# Antibody substitutions against a Bacillota transglutaminase domain

The target was a transglutaminase domain-containing protein from Bacillota, possibly one domain of a longer chain.

Target sequence: MLKTQAAQMGTINKAKYIHDFLINMLEHSDMSDPVKYNALQTMSAKTGVCNVYTTLFCIFSRYCGLNTGTVVYDMKDLDMKHCYNTIIMDNGEERCIDVFWDDLAGYDKYFLETKEANAISHTKR

Starting antibody Fv: VH: DVQLQESGPSLVKPSQTLSLTCSVTGDSITSGRWSWIRKFPGNRLEYMGYVGKKGSTSYNPSLKSRISITRDTSKNQYYLDLNSVTTEDTATYYCANGPRGYWGQGTLVTVSA VL: DIVLTQSPATLSVTPGNSVSLSCRASQSVYEILHWYQQKSHESPRLLIKYANILESGIPSRFSGSGSGTDFTLSINSVETEDFGMYFCQQNLIFPPTFGGGTKLEIK

Co-folded model of the target and the binder:
Amino acid sequence: MLKTQAAQMGTINKAKYIHDFLINMLEHSDMSDPVKYNALQTMSAKTGVCNVYTTLFCIFSRYCGLNTGTVVYDMKDLDMKHCYNTIIMDNGEERCIDVFWDDLAGYDKYFLETKEANAISHTKR
Amino acid sequence: DVQLQESGPSLVKPSQTLSLTCSVTGDSITSGRWSWIRKFPGNRLEYMGYVGKKGSTSYNPSLKSRISITRDTSKNQYYLDLNSVTTEDTATYYCANGPRGYWGQGTLVTVSA
Amino acid sequence: DIVLTQSPATLSVTPGNSVSLSCRASQSVYEILHWYQQKSHESPRLLIKYANILESGIPSRFSGSGSGTDFTLSINSVETEDFGMYFCQQNLIFPPTFGGGTKLEIK
Repeated sequence: MLKTQAAQMGTINKAKYIHDFLINMLEHSDMSDPVKYNALQTMSAKTGVCNVYTTLFCIFSRYCGLNTGTVVYDMKDLDMKHCYNTIIMDNGEERCIDVFWDDLAGYDKYFLETKEANAISHTKR
Repeated sequence: DVQLQESGPSLVKPSQTLSLTCSVTGDSITSGRWSWIRKFPGNRLEYMGYVGKKGSTSYNPSLKSRISITRDTSKNQYYLDLNSVTTEDTATYYCANGPRGYWGQGTLVTVSA
Repeated sequence: DIVLTQSPATLSVTPGNSVSLSCRASQSVYEILHWYQQKSHESPRLLIKYANILESGIPSRFSGSGSGTDFTLSINSVETEDFGMYFCQQNLIFPPTFGGGTKLEIK
């Protein structure tokens, strides 16, 4: 129990550091800037700017030893895709992270959401 | 306490450039997105654009050929330039950081010959 | 652009009564819908963020609900300082857009 709490705190701190690092490093590009848009498309063909955040989060988090993944889905009533990350916490629970939407929000609204909360905010709407 | 203060002329002639300054205290303009928003007579609000943490900009397509938003991080200020104004650009102009709930008091700019 | 339609345009209420204001989006904005109050000669004041999160310092008589395309701002027991304009704003699809507003006035 103590070992699990300490490991989970280390995982949370690492995820938060990477999340904040990406928000500070990246900027939402104007979609009409073809140089920036083309570079983002080479990383993922249909998700736009959100795929830069999710891909880099996976790269950095896996380098730091975290168990993370990416989810891509179709947005309801929109002809576009969105993406976010998943993370397996030290206690085995899966949580969700949307760095791109947190950058938009200006606070940690989508940081470590439960799967149920994420389904409401991301897929069931 | 974060405060935003608009400054600039209250009267601009048609075809001229409208130039406004937003002075920010209590937070760094490199911490987020800093916007210009205007309110027309009749209570219609229009989001004009923003300058972001790294200095990149995004503009409302309705204004894209006429608008420029810039900043000076050493003065903690950001600026609006709106070119080729007409009387339809008469509005109260606000600087704002909407997600954080920060708005300036607004400045009325009248475009008239 | 996403169009936000607010109704009614004007709502007359006696202080102490409760009201609900409607905002409808032309397409889903998920929960990324905010409510602002603006009194005469003042700047907009953020009331509710992300459909139902009360902004710090806003009285608990204000609440928000809804998702997708249909949103409601509720004011329980309206007070005299609540009269003014109310705007909804979406921030999912750039540019952010505002509704046309609802004027809340004394009956």

The site spanned helices and loops, including the target stretches I23–H28, M75–M80, W101–Y110 and S121–R125, and mixed charged groups with aromatic and methionine side chains. Binder residues carry H: for the heavy chain or L: for the light chain, numbered sequentially along each, and unprefixed residues belong to the target.

All structures and outcomes here come from computation, and no affinity was measured. Each candidate was built on and compared with the incumbent, the best design up to that point.

## H:T57N, H:R100E, L:Y50N

H:T57N, H:R100E and L:Y50N were strongly disfavored by the calculation, which found no reliable pose. In CDR-L2, L:Y50 had packed against A105, Y107 and K109, a surface that a small polar asparagine would probably cover poorly. H:T57 had made no stable contact, and H:R100 had only grazed G106, though its charge reversal may also have mattered.

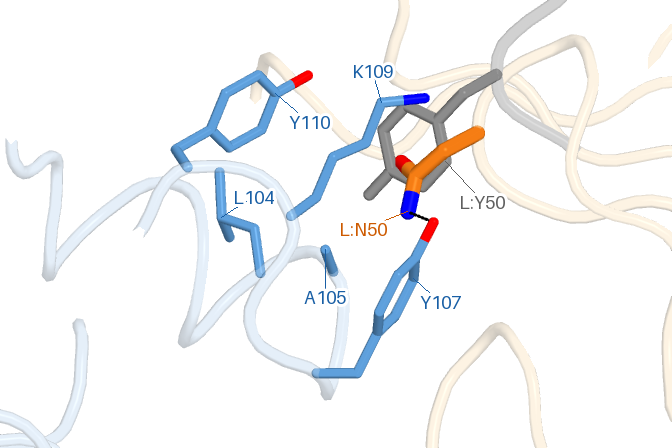
L:Y50N near A105, Y107 and K109, with the old side chain gray, the new one orange and target residues blue. Here and below, any dashes link polar atoms that lie close in one sampled model; only those that persist from model to model count as bonds in the text.

## H:S58N, L:F94R

With H:S58N and L:F94R, the modelled interface improved, and both were carried forward. Neither original residue had held a steady contact. Now H:N58 brushed N38 and Q41, while L:R94 in CDR-L3 packed against Q41, suggesting that this edge suited polar side chains. Elsewhere, H:R33 traded H28 for a hydrogen bond to the D103 backbone, and L:Y30 gained L78 and T123 but lost its bond to the K76 backbone.

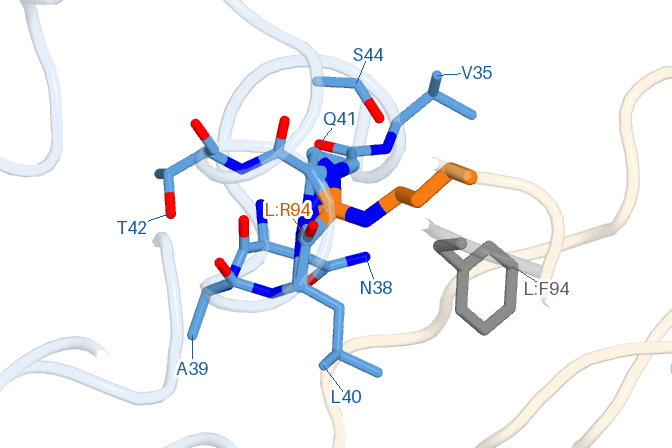
L:F94R beside N38, L40 and Q41.

## H:Y50P, H:G55L, H:S56Y

The CDR-H2 substitutions H:Y50P, H:G55L and H:S56Y scored far below the incumbent and left the pose uncertain. H:Y50 and H:S56 had only skimmed E27, and H:G55 had no regular partner, so lost contacts explained little. Introducing proline or removing glycine may have distorted the loop.

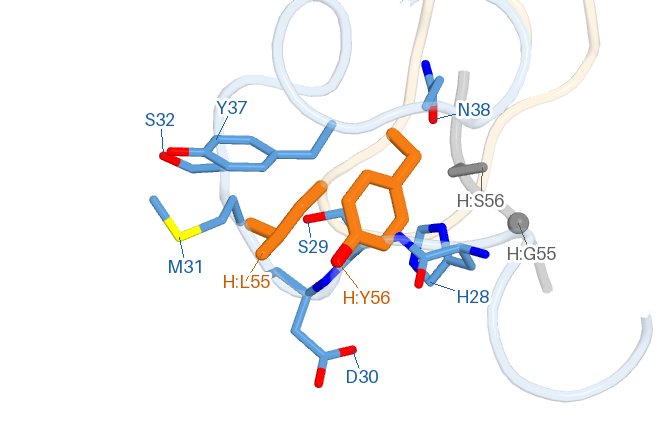
H:S56Y and H:G55L laid onto the earlier pose near H28, S29 and D30.

## H:R33L, L:N91E, L:I93M

Combining H:R33L, L:N91E and L:I93M gave a much poorer predicted binder. H:R33 in CDR-H1 had formed a salt bridge and a backbone hydrogen bond with D103. Leucine could make neither and merely grazed E27 and H28, which was plausibly the main cost. L:E91 stayed marginal to L104, L:M93 packed on M80 instead of L78, and L:E31 lost its salt bridge to K109.

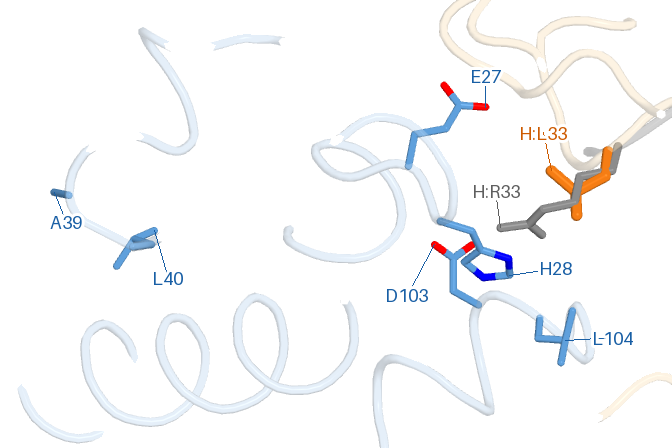
H:R33L near E27, H28 and D103.

## H:Y50Q, H:G55D, L:S28H, L:L92D

The candidate with H:Y50Q, H:G55D, L:S28H and L:L92D came out far behind in the prediction, without a dependable pose. L:L92 had packed against M43, a nonpolar contact ill suited to aspartate, and L:S28 had rested on D77. The heavy-chain substitutions replaced residues with little target contact, and their share was unclear.

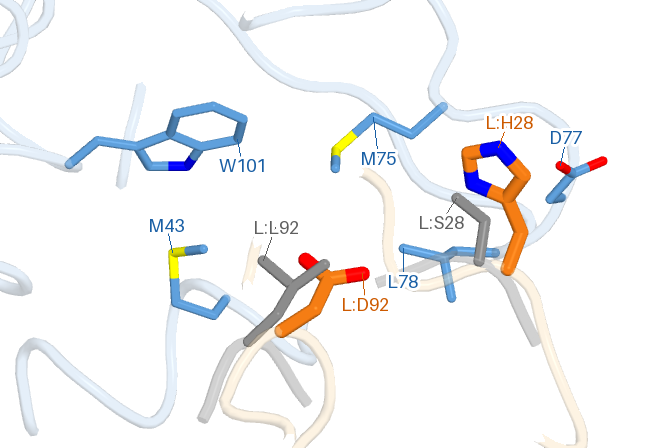
L:L92D and L:S28H laid onto the earlier pose near M43, D77 and W101.

## H:S56G, H:P99F, L:N91T, L:I93S

Under H:S56G, H:P99F, L:N91T and L:I93S, the modelled interface deteriorated sharply and no placement was convincing. L:I93 had packed on L78, where serine would offer less nonpolar surface. The others had made only glancing contacts, although phenylalanine at H:99 in CDR-H3 may have crowded L104 and A105.

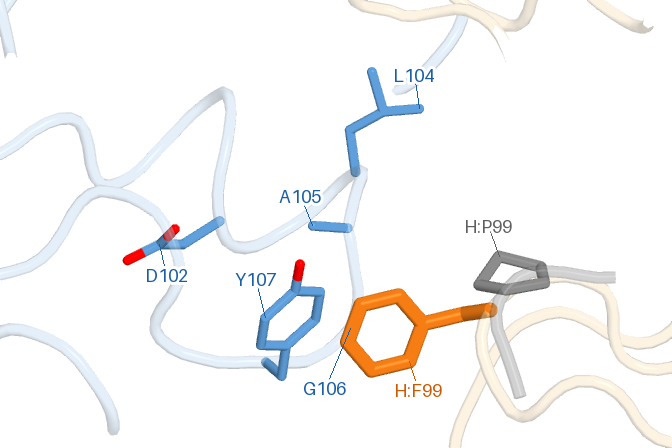
H:P99F laid onto the earlier pose near L104, A105 and G106.

## H:K53S, H:K54G, H:N58G, L:N91T

The calculation heavily disfavored H:K53S, H:K54G, H:N58G and L:N91T, and could not settle on a pose. H:K53 had paired with D103 and hydrogen-bonded to the I23 backbone, while H:K54 had bonded to the N24 backbone and packed on M25. Shortening both lysines probably removed support that this pose needed. H:N58 and L:N91 had been peripheral.

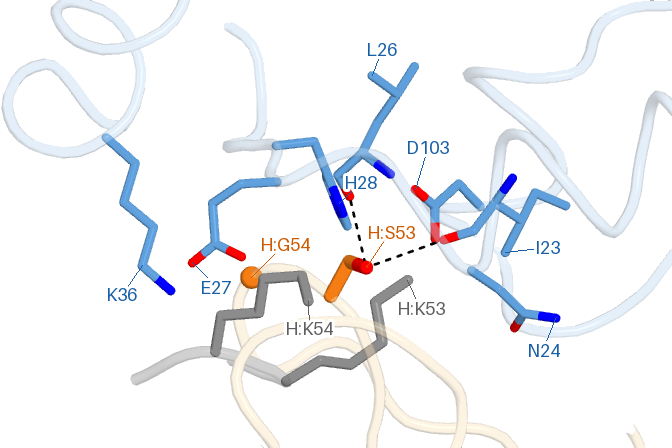
H:K53S and H:K54G near I23, N24, E27 and D103.

## H:Y50G, H:G52V, L:N91R, L:L92Y

H:Y50G, H:G52V, L:N91R and L:L92Y together scored far lower, with no trustworthy complex. Of the replaced residues, only L:L92 had packed firmly, against M43. Extra bulk in CDR-L3 or a reshaped CDR-H2 beside E27 could have been responsible, but the contacts did not distinguish these possibilities.

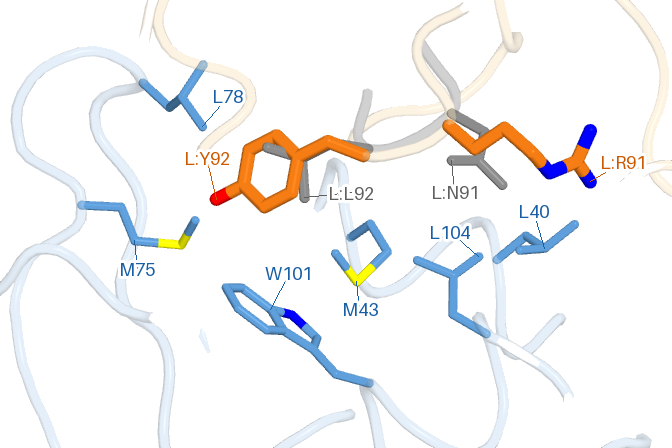
L:L92Y and L:N91R laid onto the earlier pose near M43, W101 and L104.

## H:K54F, L:I32K

Pairing H:K54F with L:I32K produced a far poorer predicted binder whose pose was unresolved. L:I32 in CDR-L1 had packed against W101, so lysine would have brought a charge into a hydrophobic contact. Phenylalanine at H:54 also could not reproduce the side-chain hydrogen bond to the N24 backbone.

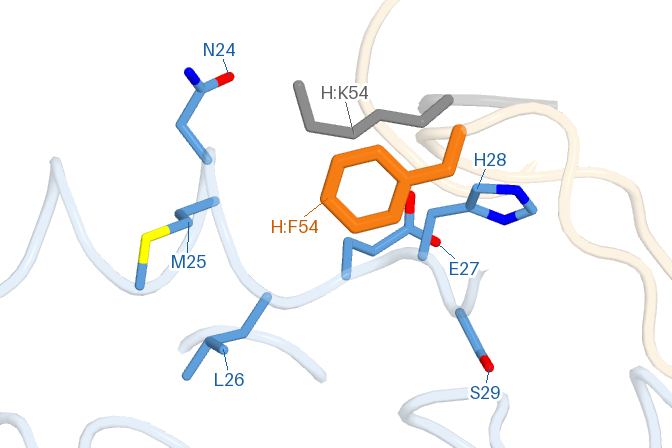
H:K54F laid onto the earlier pose near N24, M25 and E27.

## H:K54N, H:G98Q, H:P99R

H:K54N, H:G98Q and H:P99R came out ahead in the prediction and were kept. Where proline had just brushed L104 and A105, H:R99 formed a salt bridge with D108, bonded to the D102 backbone and packed on I23 and G106. A long, positive side chain appeared to suit this acidic pocket, though it was not tested alone. H:Q98 lightly touched Y107, and H:N54 gave up N24 and M25 for a faint contact with K46.

The pose also shifted. H:K53 lost its bonds to I23 and D103, H:R33 exchanged its backbone bond with D103 for bonds to L26 and H28, and H:Y50 bonded to E27.

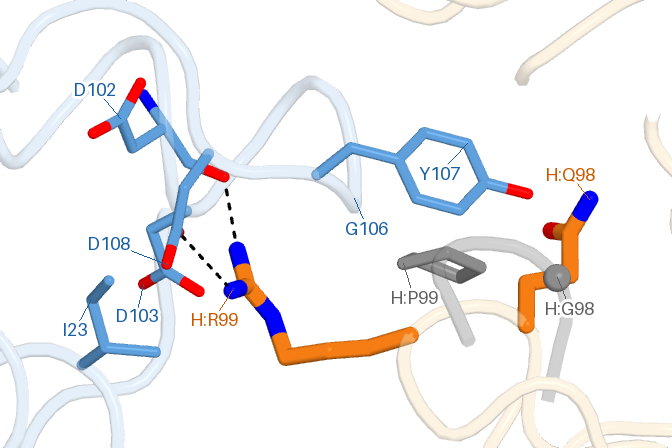
H:P99R and H:G98Q near D102, Y107 and D108, with the old binder laid onto the new pose.

## H:S56Y, L:Y50V, L:N91K, L:I93K

The calculation favored H:S56Y, L:Y50V, L:N91K and L:I93K, making this candidate the incumbent. Valine at L:50 kept the packing on Y107, K109 and Y110 but lost tyrosine's contacts with A105 and D108 and its bond to the Y107 backbone. H:Y56 gave up a hydrogen bond to E27, L:K91 one to the A105 backbone, and L:K93 the packing on M31.

These losses did not explain the gain. The smaller valine may have let neighbors settle, since L:H34 moved from Y107 to A105 and L:I53 now packed on Y107.

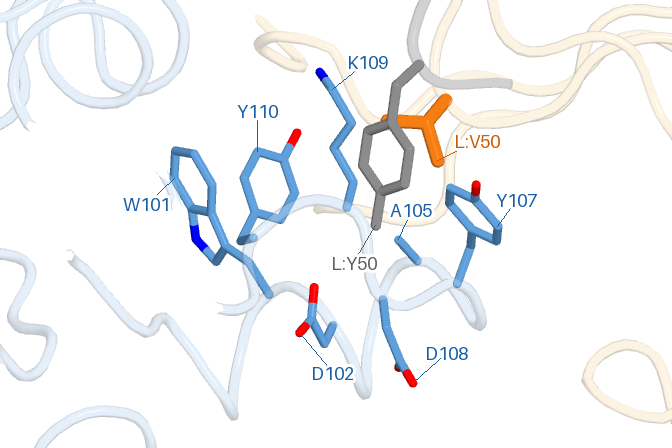
L:Y50V near Y107, K109 and Y110.

## H:R99P, L:V50Y, L:R94F

Restoring starting residues through H:R99P, L:V50Y and L:R94F put the candidate far below the incumbent, with no credible pose. Proline could not maintain the bonds from H:R99 to D102 and D108, a likely cause. Tyrosine at L:50 had been accommodated earlier but might have fitted less well here, and L:R94 no longer had a steady contact to lose.

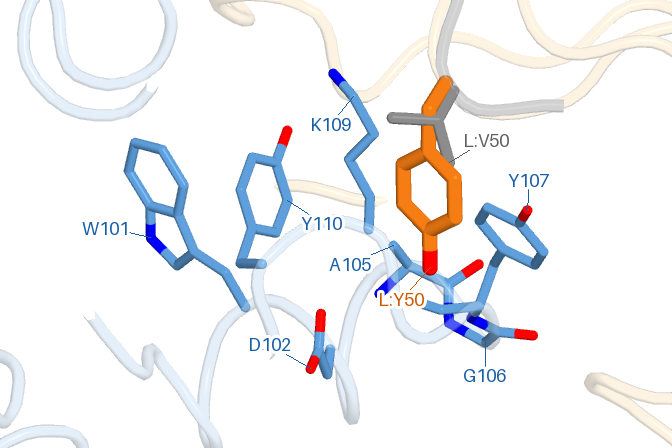
L:V50Y laid onto the earlier pose near Y107, K109 and Y110.

## L:Y30H, L:I53Y, L:L92A

With L:Y30H, L:I53Y and L:L92A, the modelled interface deteriorated. L:Y30 had packed among M75, W101, H122 and T123 and bonded to the K76 backbone. Histidine kept only W101 of these, adding M31 and hydrogen bonds to D77 and the S121 backbone as the pose shifted. L:Y53 lost Y107 and only grazed K109, while L:A92 traded W101 for a backbone bond with M31. L:I32 also left W101. The new polar contacts apparently did not repay the lost aromatic packing.

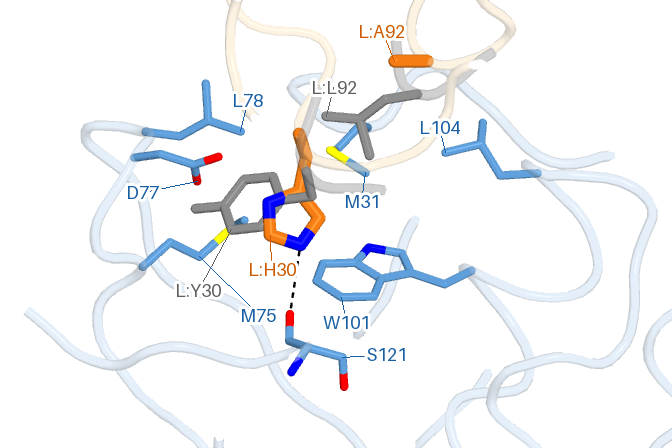
L:Y30H and L:L92A near M31, M75, D77 and W101.

## H:K53S, L:S28K

H:K53S with L:S28K was a poorer predicted binder. Both sites nevertheless gained bonds: H:S53 hydrogen-bonded to E27, which lysine had only skimmed, and L:K28 added a salt bridge to the existing contact with D77. The cost may have arisen nearby, where L:Y30 lost H122 and T123 and L:E31 lost its salt bridge to K109.

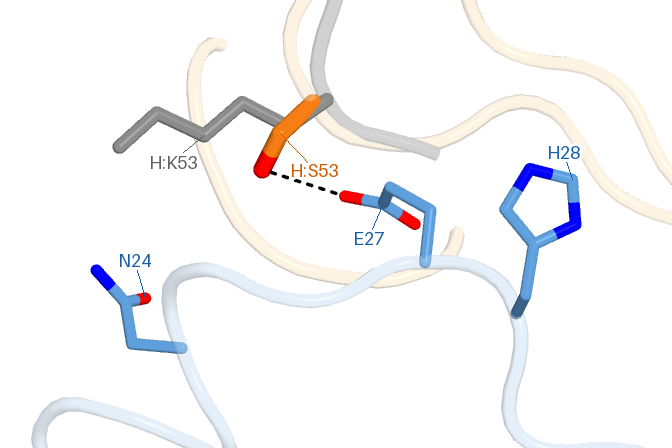
H:K53S near N24, E27 and H28.

## H:R33Y, L:Y30D, L:V50S

H:R33Y, L:Y30D and L:V50S fell far behind in the prediction and yielded no reliable pose. Tyrosine could not replace the salt bridges from H:R33 to E27 and D103. Aspartate lacked the ring that L:Y30 set against M75 and W101, and serine offered less nonpolar surface to Y107 and Y110 than valine. Any of these could have contributed.

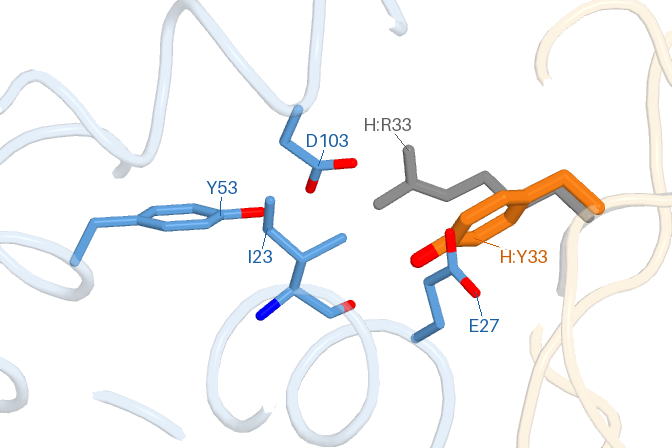
H:R33Y laid onto the earlier pose near E27, Y53 and D103.

## The resulting design

The best design carried H:K54N, H:S56Y, H:S58N, H:G98Q, H:P99R, L:Y50V, L:N91K, L:I93K and L:F94R. It was a far better predicted binder than the start, with a confidently modelled interface.

Its sequence: VH: DVQLQESGPSLVKPSQTLSLTCSVTGDSITSGRWSWIRKFPGNRLEYMGYVGKNGYTNYNPSLKSRISITRDTSKNQYYLDLNSVTTEDTATYYCANQRRGYWGQGTLVTVSA VL: DIVLTQSPATLSVTPGNSVSLSCRASQSVYEILHWYQQKSHESPRLLIKVANILESGIPSRFSGSGSGTDFTLSINSVETEDFGMYFCQQKLKRPPTFGGGTKLEIK

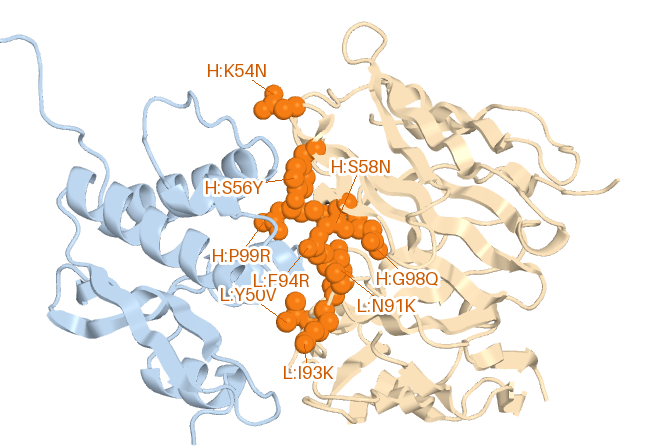
The whole final complex, with the target pale blue, the binder pale orange and side chains differing from the start as orange spheres.

## What the predictions favored

Because substitutions came in groups, these preferences are inferences. On the heavy chain, the predictions favored arginines facing the acidic patch: H:R33 against E27 and D103, and H:R99 against D108 and the D102 backbone.

The light chain supplied most of the packing. The preferred arrangement placed aromatic L:Y30 among M75, W101, H122 and T123, aliphatic L:I32 and L:L92 against W101, and L:V50 and L:I53 against Y107. Polar support came from L:E31, which bonded to K109 and Y110, and L:H34, which bonded to the A105 backbone.

The predictions argued against neutral residues at H:33, charges at L:32 or L:92, small polar residues at L:50, and replacing L:Y30. Candidates altering H:Y50 or H:G55 also fared badly despite little direct contact. Extra hydrogen bonds or salt bridges did not improve the prediction when the packing of L:Y30 was lost along the way.